# Antibody Fv variants against a Deinococcus DUF4287 protein

The target was a DUF4287 domain-containing protein from Deinococcus: MAKTPEQIKQSYYTNIETKTGVTIPDWLTQIRAKLQAGELARHSDIVDWLKTEHGLGHGYATLLAHDAMKAGEAS

Starting Fv: VH: EVTLKESGPALVKPTQTLTLTCTFSGFSLTDSAMGVGWIRQPPGKALEWLANIDYEDEKDYNPSLKNRLTISKDTSKNQVVLTMTNMDPVDTATYYCAREIFGLFTVWGQGTMVTVSS VL: DIQMTQSPSSLSASVGDRVTITCLASEDIGTELAWYQQKPGKAPKLLIYAATSLDSGVPSRFSGSGSGTDYTLTISSLQPEDFATYYCQQYSLLPLTFGGGTKVEIK

Here is the predicted structure of the unmutated complex.
């Protein structure tokens, strides 16, 4: 009886917002803007950028990259 | 009821290639956020991460294993395969696969013991 | 690579005791830390993720704390079924790394 992916993601979202002072929607807006501008292209580019430029750890950066790459299905 | 089960040879000779298969149920690698990782544990020793693969086919490898590892998936069969080349007696360990969610190993298989011996 | 150092490497305690296990990371890992329980002959089982969050079905006597580099797993009232080895794991930086383990023996 393990936590679902959604339950785990909620804990990660809370911790990301607490650590960074930036909401998840704002993170996704920033990442998607860089994708649209061609400054980032792939999942690994997003993860590296979040780690290097914003100090996020691998697990949290991977979650945000995952969410950002699925933007076309939001709404 | 997520379950995973490792399968492969119990005994390999030095220099041979090990191939392990993880067969799982209760989730799919078509499901968003899902991955599978491999971890090993030598007898009486600590856990060592080997590799991960996720639903988008993103792969991560432990660099200490010097490109000896290859991980792949067959999403239609709910299987992940790990191949490890040039086996040595120091690689004797229990090998586990586990459901991986953004670096976290949420559910583990029972493990399979692999002995590397002449 | 991030080295995870657990202490103590083993301990013995009585049923009902408060048990504290520590895990030190060689670099800041924020809250990207998990705790696993492994009983003899069995696979590890996730107890705590994100440093403080309990997995489903984990008894409330288990708690996690810490942030940055110093982390603690606490068992508030040790039970006979808590005989196991406990591992921390960081997932802040690849390669993913585990602590060396803490073996808890019940007197």
């Amino acid at each position: 009886m393990a936590k679902t992916p959604e339950q785990i993601k909620q804990s990660y979202y809370t911790n990301i917002e607490t650590k960074t002072g930036v909401t998840i929607p704002d993170w996704l807006t920033q990442i998607r803007a860089k994708l649209q501008a061609g400054e980032l292209a792939r999942h690994s580019d997003i993860v590296d950028w979040l780690k290097t430029e914003h100090g996020l750890g691998h697990g949290y950066a991977t979650l945000l990259a995952h969410d950002a790459m699925k933007a076309g299905e939001a709404s | 009821e997520v379950t995973l089960k490792e399968s492969g040879p119990a005994l390999v000779k030095p220099t041979q290639t090990l191939t392990l298969t993880c067969t799982f149920s209760g989730f799919s690698l078509t499901d968003s956020a899902m991955g599978v990782g491999w971890i090993r544990q030598p007898p009486g020793k600590a856990l060592e991460w080997l590799a991960n693969i996720d639903y988008e086919d993103e792969k991560d490898y432990n660099p200490s294993l010097k490109n000896r590892l290859t991980i792949s998936k067959d999403t239609s069969k709910n299987q992940v395969v790990l191949t490890m080349t040039n086996m040595d007696p120091v690689d004797t360990a229990t090998y586990y696969c586990a459901r991986e969610i953004f670096g976290l190993f949420t559910v583990w298989g029972q493990g399979t013991m692999v002995t590397v011996s002449s | 690579d991030i080295q995870m150092t657990q202490s103590p490497s083993s301990l013995s305690a009585s049923v009902g005791d408060r048990v504290t296990i520590t895990c030190l990371a060689s670099e800041d890992i924020g809250t990207e830390l998990a705790w696993y329980q492994q009983k003899p002959g069995k696979a590890p089982k996730l107890l705590i993720y994100a440093a403080t969050s309990l997995d489903s079905g984990v008894p409330s006597r288990f708690s996690g704390s810490g942030s940055g580099t110093d982390y603690t797993l606490t068992i508030s009232s040790l039970q006979p079924e808590d005989f196991a080895t406990y591992y921390c794991q960081q997932y802040s930086l690849l390669p993913l790394t585990f602590g060396g383990g803490t073996k808890v023996e019940i007197k």

All structures and all effects of sequence changes described here were inferred from computational predictions, not measured.

## CDR-H2 beside the target's histidines

Consider trial 1, H:Asp60 to Ala, which was predicted to leave binding alone. (H: and L: mark the binder's heavy and light chains, target residues have no prefix, and each chain is numbered sequentially.) The Asp only grazed His58, and Ala made no steady contact, so there was probably little to lose. H:Phe102 also stopped packing against Gly59. The parent, meaning the best design so far, remained the starting Fv.

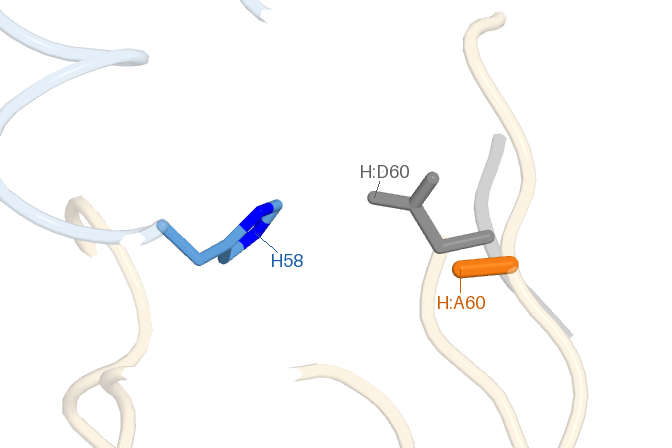
H:Asp60 to Ala near His58, with the old side chain in gray, the new one in orange and target residues in blue. Dashes in these pictures mark polar contacts in a single prediction; the text follows the consensus of the predictions, so the two can differ.

All told, the H:Glu58 to Thr variant of trial 2 was expected to bind no differently from the parent. Glu lay against His43, which the shorter Thr hardly reached, suggesting that this packing was worth little. Glu stayed.

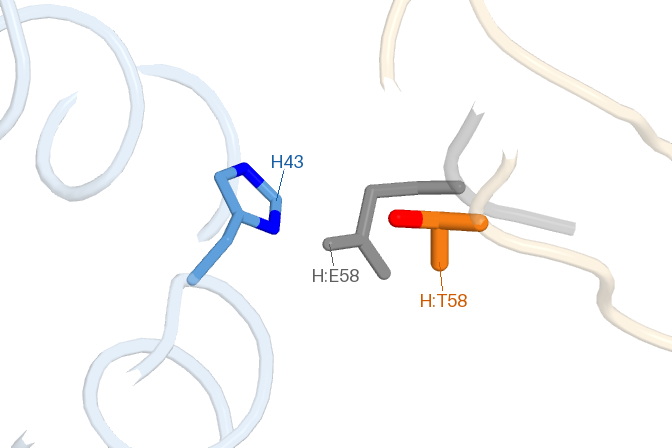
H:Glu58 to Thr beside the target's His43.

## CDR-L3 and CDR-L1 around Gly59

In trial 3, it seemed that L:Leu93 to Asp left predicted affinity higher. The Leu had merely brushed His58, whereas Asp formed a salt bridge with Lys51, and L:Glu32 picked up packing against Gly59. The likely benefit was that an underused hydrophobic side chain gave way to a charge with a partner in reach. This variant became the parent.

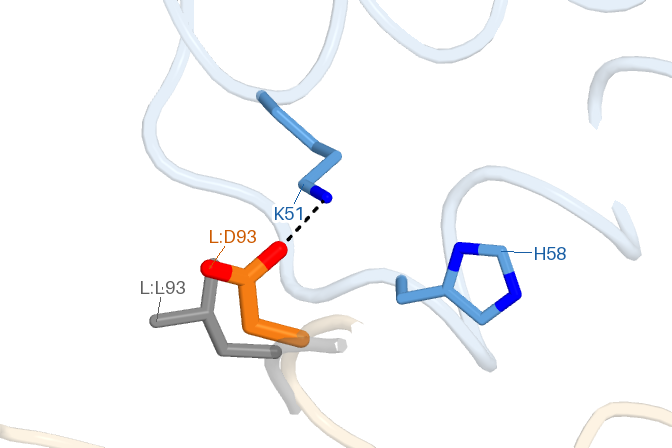
L:Leu93 to Asp with the target's Lys51 and His58.

In the modelled complex, trial 4, L:Tyr91 to Phe, was a strongly affinity-enhancing change. Both rings packed against Tyr12, and both residues made a backbone-to-backbone hydrogen bond with Gly59. Removing the hydroxyl cost a hydrogen bond to Tyr12, but Phe now also packed against Gly59 and Tyr60, while H:Phe102 and L:Glu32 lost their packing on Gly59. A buried hydroxyl has to repay the cost of shedding water, and this one may also have held the ring out of a snugger position. The edit was carried forward.

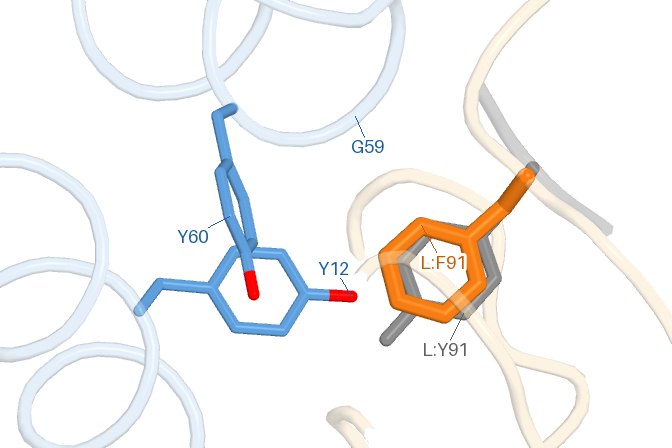
L:Tyr91 to Phe among the target's Tyr12, Gly59 and Tyr60.

For trial 5, the model estimated that L:Glu32 to Thr diminished binding. Glu hydrogen-bonded to the backbone of Gly57, Gly59 and Tyr60, where a target loop runs into a helix. Thr kept the packing against Gly57 and Tyr60 but lost those bonds, and renewed contact between H:Phe102 and Gly59 did not compensate. The first turn of a helix exposes backbone NH groups, which probably explains the preference for a long carboxylate here. Glu was retained.

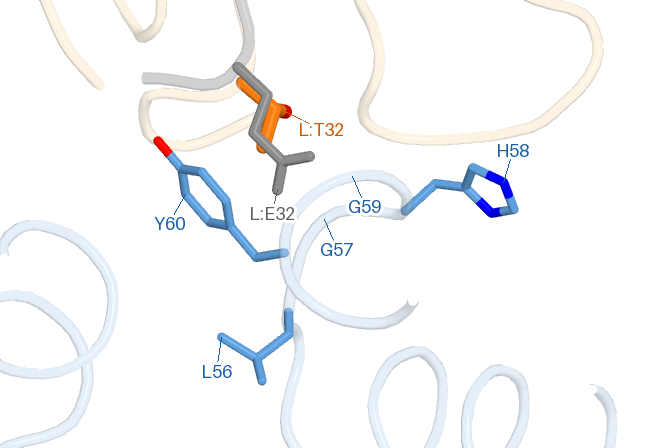
L:Glu32 to Thr facing the target segment from Leu56 to Tyr60.

## The edges of the interface

Trial 6, H:Glu56 to Asp, tended to leave computed binding alone. Glu made only glancing contact with His43, and the shorter acid had no steady partner. Neither appeared to contribute much, and the parent stood.

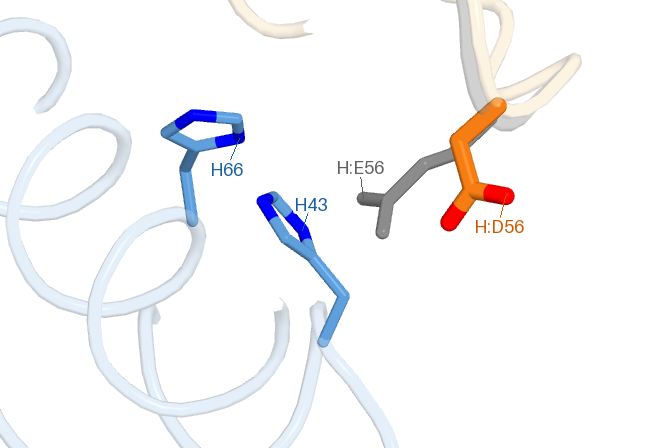
H:Glu56 to Asp near the target's His43 and His66.

On balance, the L:Ser56 to Phe variant of trial 7 was predicted to bind much like the parent. Ser touched Met1, and Phe spread across Met1, Ala2 and Lys3. Chain ends are often mobile, so covering more of this one may have offered little. The edit was not kept.

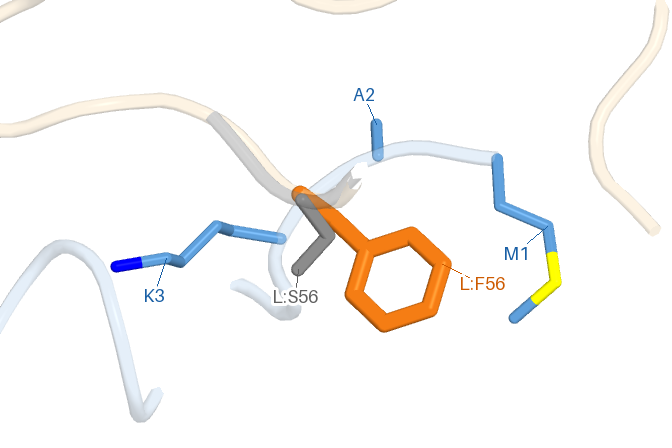
L:Ser56 to Phe alongside the target's Met1, Ala2 and Lys3.

It appeared that H:Ala33 to Gly, in trial 8, left modelled affinity where it was. A faint contact with Lys9 gave way to an equally faint one with His66. The methyl group seemed to matter little, and Ala stayed.

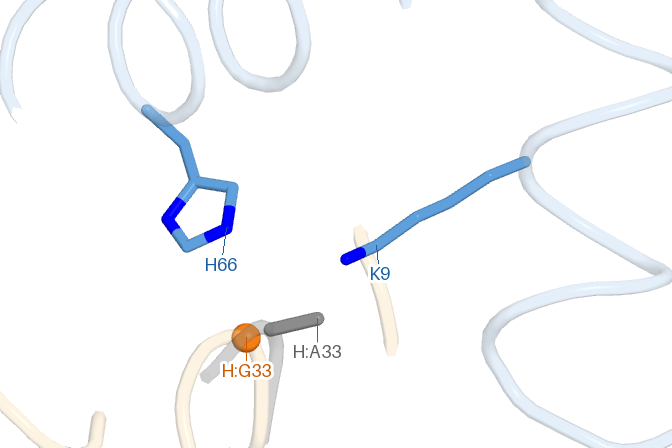
H:Ala33 to Gly with the target's Lys9 and His66.

Trial 9, L:Ser92 to Tyr, was an affinity-reducing change in the predicted complex. The main-chain hydrogen bond with His58 survived, and Tyr added packing against Gly57, so the contacts did not explain the loss. The parent kept Ser.

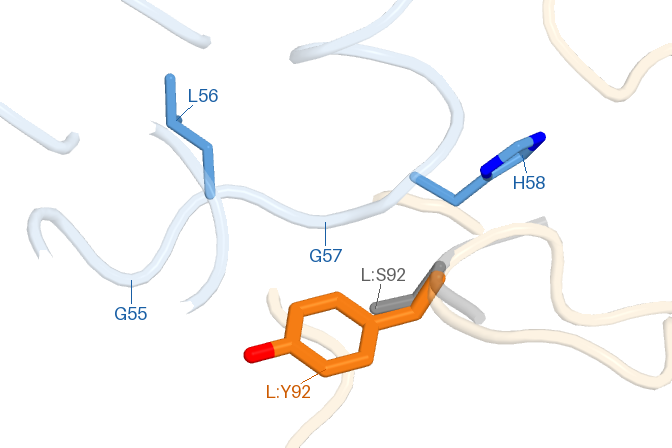
L:Ser92 to Tyr beside the target segment from Gly55 to His58.

Trial 10 combined H:Asp54 to Asn with H:Glu56 to Arg, and the model estimated that the pair boosted binding. Neither Asp nor Asn at H:54 made steady contact with the target. At H:56, a Glu that skimmed His43 became an Arg in a salt bridge with Glu73. That bridge was a plausible cause, but removing the negative charge at H:54 could also have helped, and neither edit was tested alone. Both entered the parent.

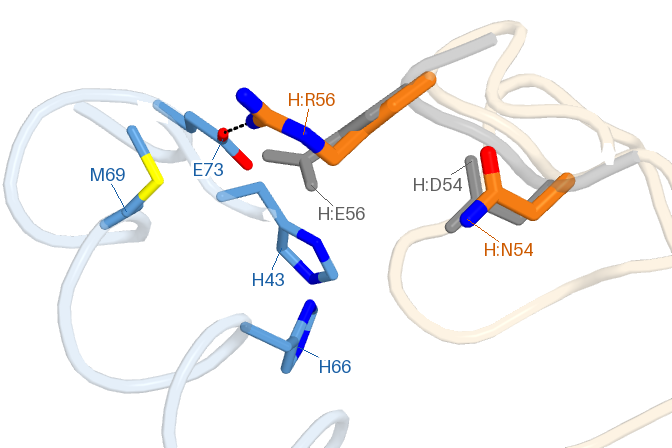
H:Glu56 to Arg and H:Asp54 to Asn, with the target's His43, His66, Met69 and Glu73.

## The aromatic cluster at Tyr12 and its surroundings

Consider trial 11, H:Phe102 to His in CDR-H3, which left predicted binding about level. Phe lay between two target helices, touching Lys9 and Tyr12 on one and Thr62, Leu63 and His66 on the other, with its backbone hydrogen-bonded to Tyr12. His kept that bond and much of the packing, trading Lys9 and His66 for contact with Gly59 and a hydrogen bond to Thr62. A smaller, more polar ring evidently could serve, though Phe stayed.

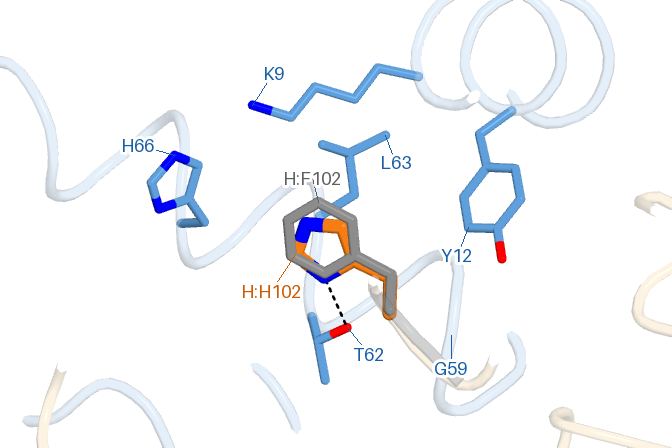
H:Phe102 to His among the target's Lys9, Tyr12, Gly59, Thr62, Leu63 and His66.

All told, the L:Phe91 to Tyr variant of trial 12 was computed to bind more weakly. Restoring the hydroxyl restored the hydrogen bond to Tyr12 but removed the packing against Gly59 and Tyr60. The backbone of L:Ala50 also lost a hydrogen bond to Asn15. This agreed in direction with trial 4, suggesting that the seating of the ring mattered more than the extra polar contact. Phe was retained.

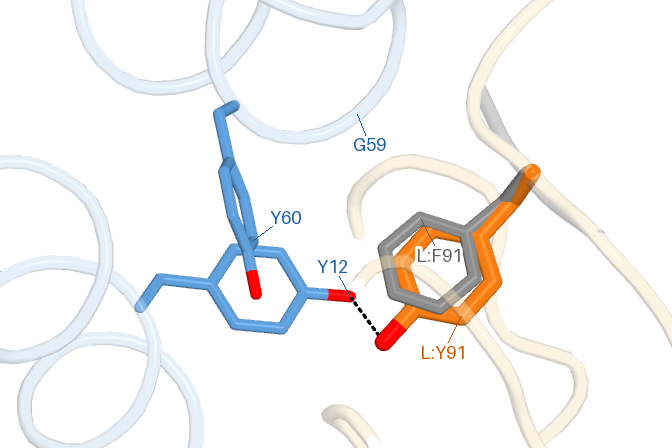
L:Phe91 to Tyr among the target's Tyr12, Gly59 and Tyr60.

In trial 13, L:Thr31 to Phe seemed to leave expected affinity unchanged. Thr hydrogen-bonded to Asn15 and Tyr60, whereas Phe rested against Asn15 and Thr18. Elsewhere, the heavy chain gained contacts with His66 and His43, while H:Tyr55, L:Glu32 and L:Tyr49 lost hydrogen bonds to His66, Gly57 and Ser11, respectively. Gains and losses may have cancelled, and the parent kept Thr.

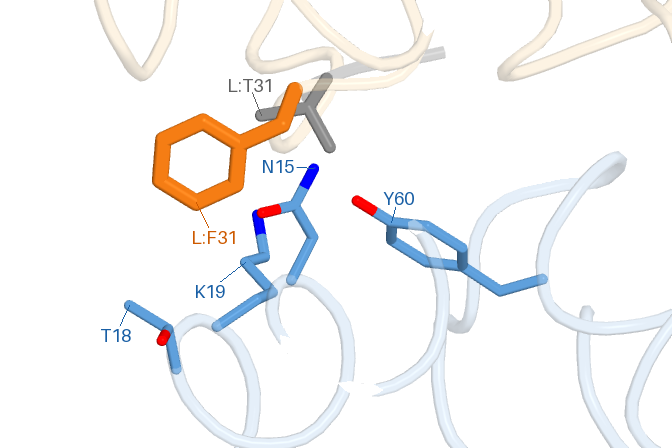
L:Thr31 to Phe near the target's Asn15, Thr18, Lys19 and Tyr60.

For the modelled complex, trial 14, H:Phe102 to Val, was a strongly affinity-reducing change. Val reached only Gly59 and Thr62, giving up Lys9, Tyr12, Leu63 and His66 along with the backbone hydrogen bond to Tyr12. The short, branched side chain apparently could not span the two helices, so hydrophobicity alone was not enough. The edit was dropped.

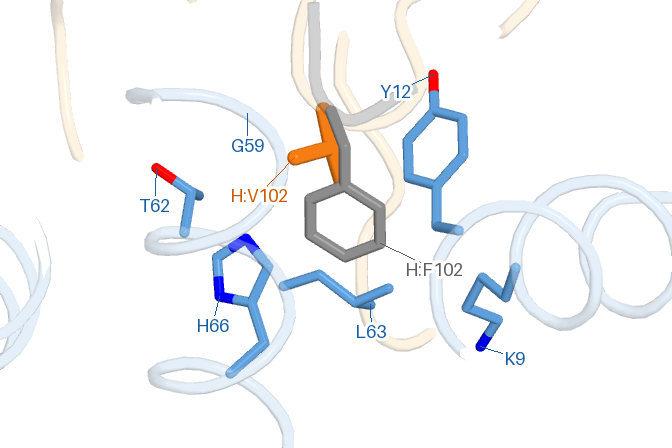
H:Phe102 to Val with the target's Lys9, Tyr12, Gly59, Thr62, Leu63 and His66.

The model estimated that H:Phe102 to Asp, trial 15, diminished binding. Asp packed against Tyr12, Gly59, Thr62 and Leu63 and hydrogen-bonded to Thr62, His66 and the backbone of Leu63. It lacked Phe's packing on Lys9 and His66 and the backbone bond to Tyr12. Although H:Ala33 gained contact with His66, H:Ile101 lost Ile8, L:Ala50 lost Asn15 and L:Phe91 lost Tyr60. The new hydrogen bonds may explain why the penalty was milder than for Val, but a partly buried charge seemed a poor substitute for a ring. Phe stayed.

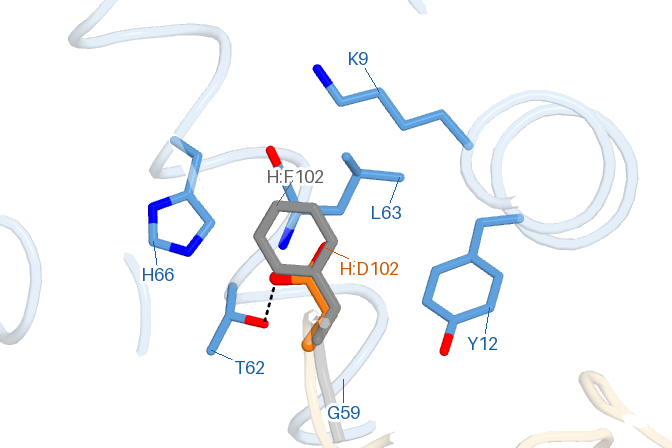
H:Phe102 to Asp with the target's Lys9, Tyr12, Gly59, Thr62, Leu63 and His66.

Take trial 16, H:Ile101 to Arg together with L:Glu32 to Asp, which was predicted to worsen binding greatly. Ile had packed against Pro5 and Ile8, and Arg kept only Pro5. Asp still packed against and hydrogen-bonded to Tyr60, but lost Glu's hold on the backbone of Gly57 and Gly59, plausibly because it is one methylene shorter. Contacts from H:Phe102, L:Thr31 and L:Ala50 were lost too, while H:Ala33 and H:Arg56 gained some. The damage could not be assigned to either edit alone, and neither was kept.

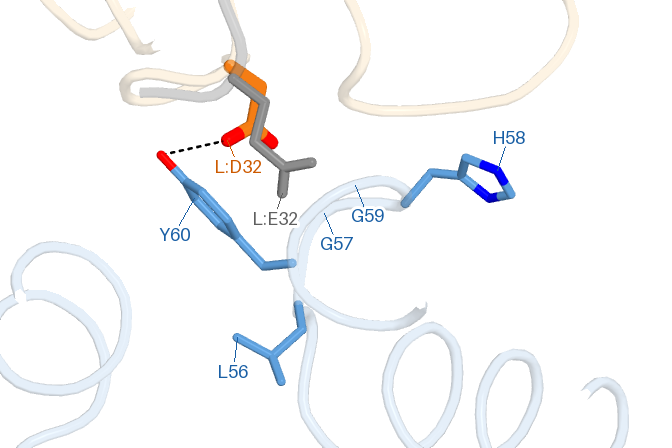
L:Glu32 to Asp facing the target segment from Leu56 to Tyr60.

## CDR-L3 at His58

Overall, the L:Leu94 to Phe variant of trial 17 was expected to bind no differently. Both side chains leaned on His58, so the ring found no new partner. H:Ser32 gained a hydrogen bond to His66, while H:Tyr55 and H:Glu58 lost packing against His66 and His43, respectively. Leu remained.

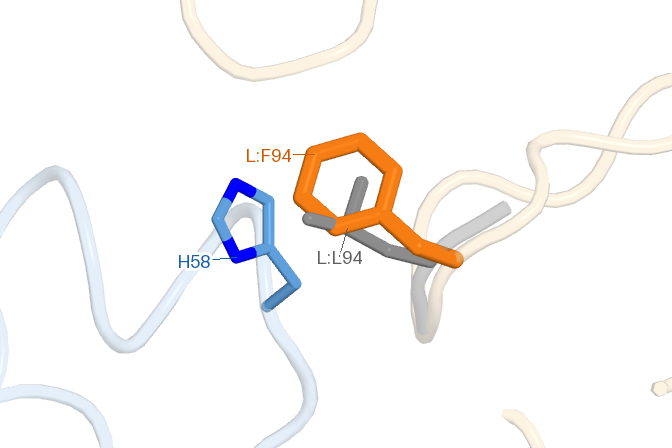
L:Leu94 to Phe beside the target's His58.

## The whole interface

The best design of the series was the parent established in trial 10: VH: EVTLKESGPALVKPTQTLTLTCTFSGFSLTDSAMGVGWIRQPPGKALEWLANINYRDEKDYNPSLKNRLTISKDTSKNQVVLTMTNMDPVDTATYYCAREIFGLFTVWGQGTMVTVSS VL: DIQMTQSPSSLSASVGDRVTITCLASEDIGTELAWYQQKPGKAPKLLIYAATSLDSGVPSRFSGSGSGTDYTLTISSLQPEDFATYYCQQFSDLPLTFGGGTKVEIK

It carried L:Leu93 to Asp, L:Tyr91 to Phe, H:Asp54 to Asn and H:Glu56 to Arg. Its interface was predicted with confidence, and its computed binding ranked far above that of the starting Fv.

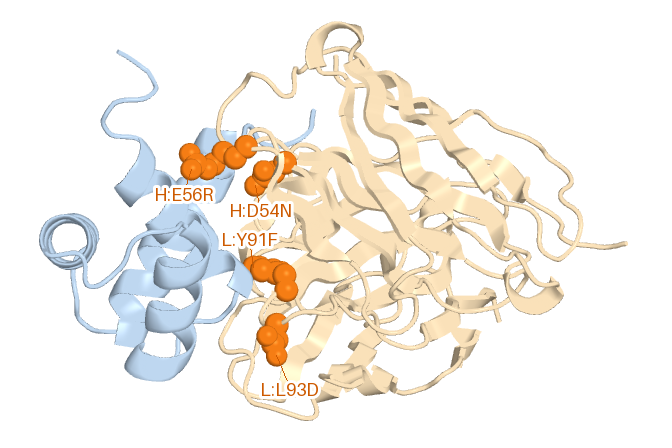
The final complex, with the target in pale blue, the binder in pale orange and the side chains that differ from the start as orange spheres.

The predictions favored a binder that set two rings around the target's Tyr12: Phe at L:91, reaching Gly59 and Tyr60, and Phe or His at H:102, spanning the two helices. Beside them, they favored Glu at L:32 to hydrogen-bond with the backbone of Gly57, Gly59 and Tyr60. Farther out, they favored complementary charges, with Asp at L:93 for Lys51 and Arg at H:56 for Glu73, the latter tested only alongside Asn at H:54.

They disfavored Tyr at L:91 or L:92, Val or Asp at H:102, Thr at L:32, and the pairing of Asp at L:32 with Arg at H:101. Placing Phe at L:31, L:56 or L:94 brought no predicted gain, so at the edges of this site, matching the target's charges looked more useful than adding bulk.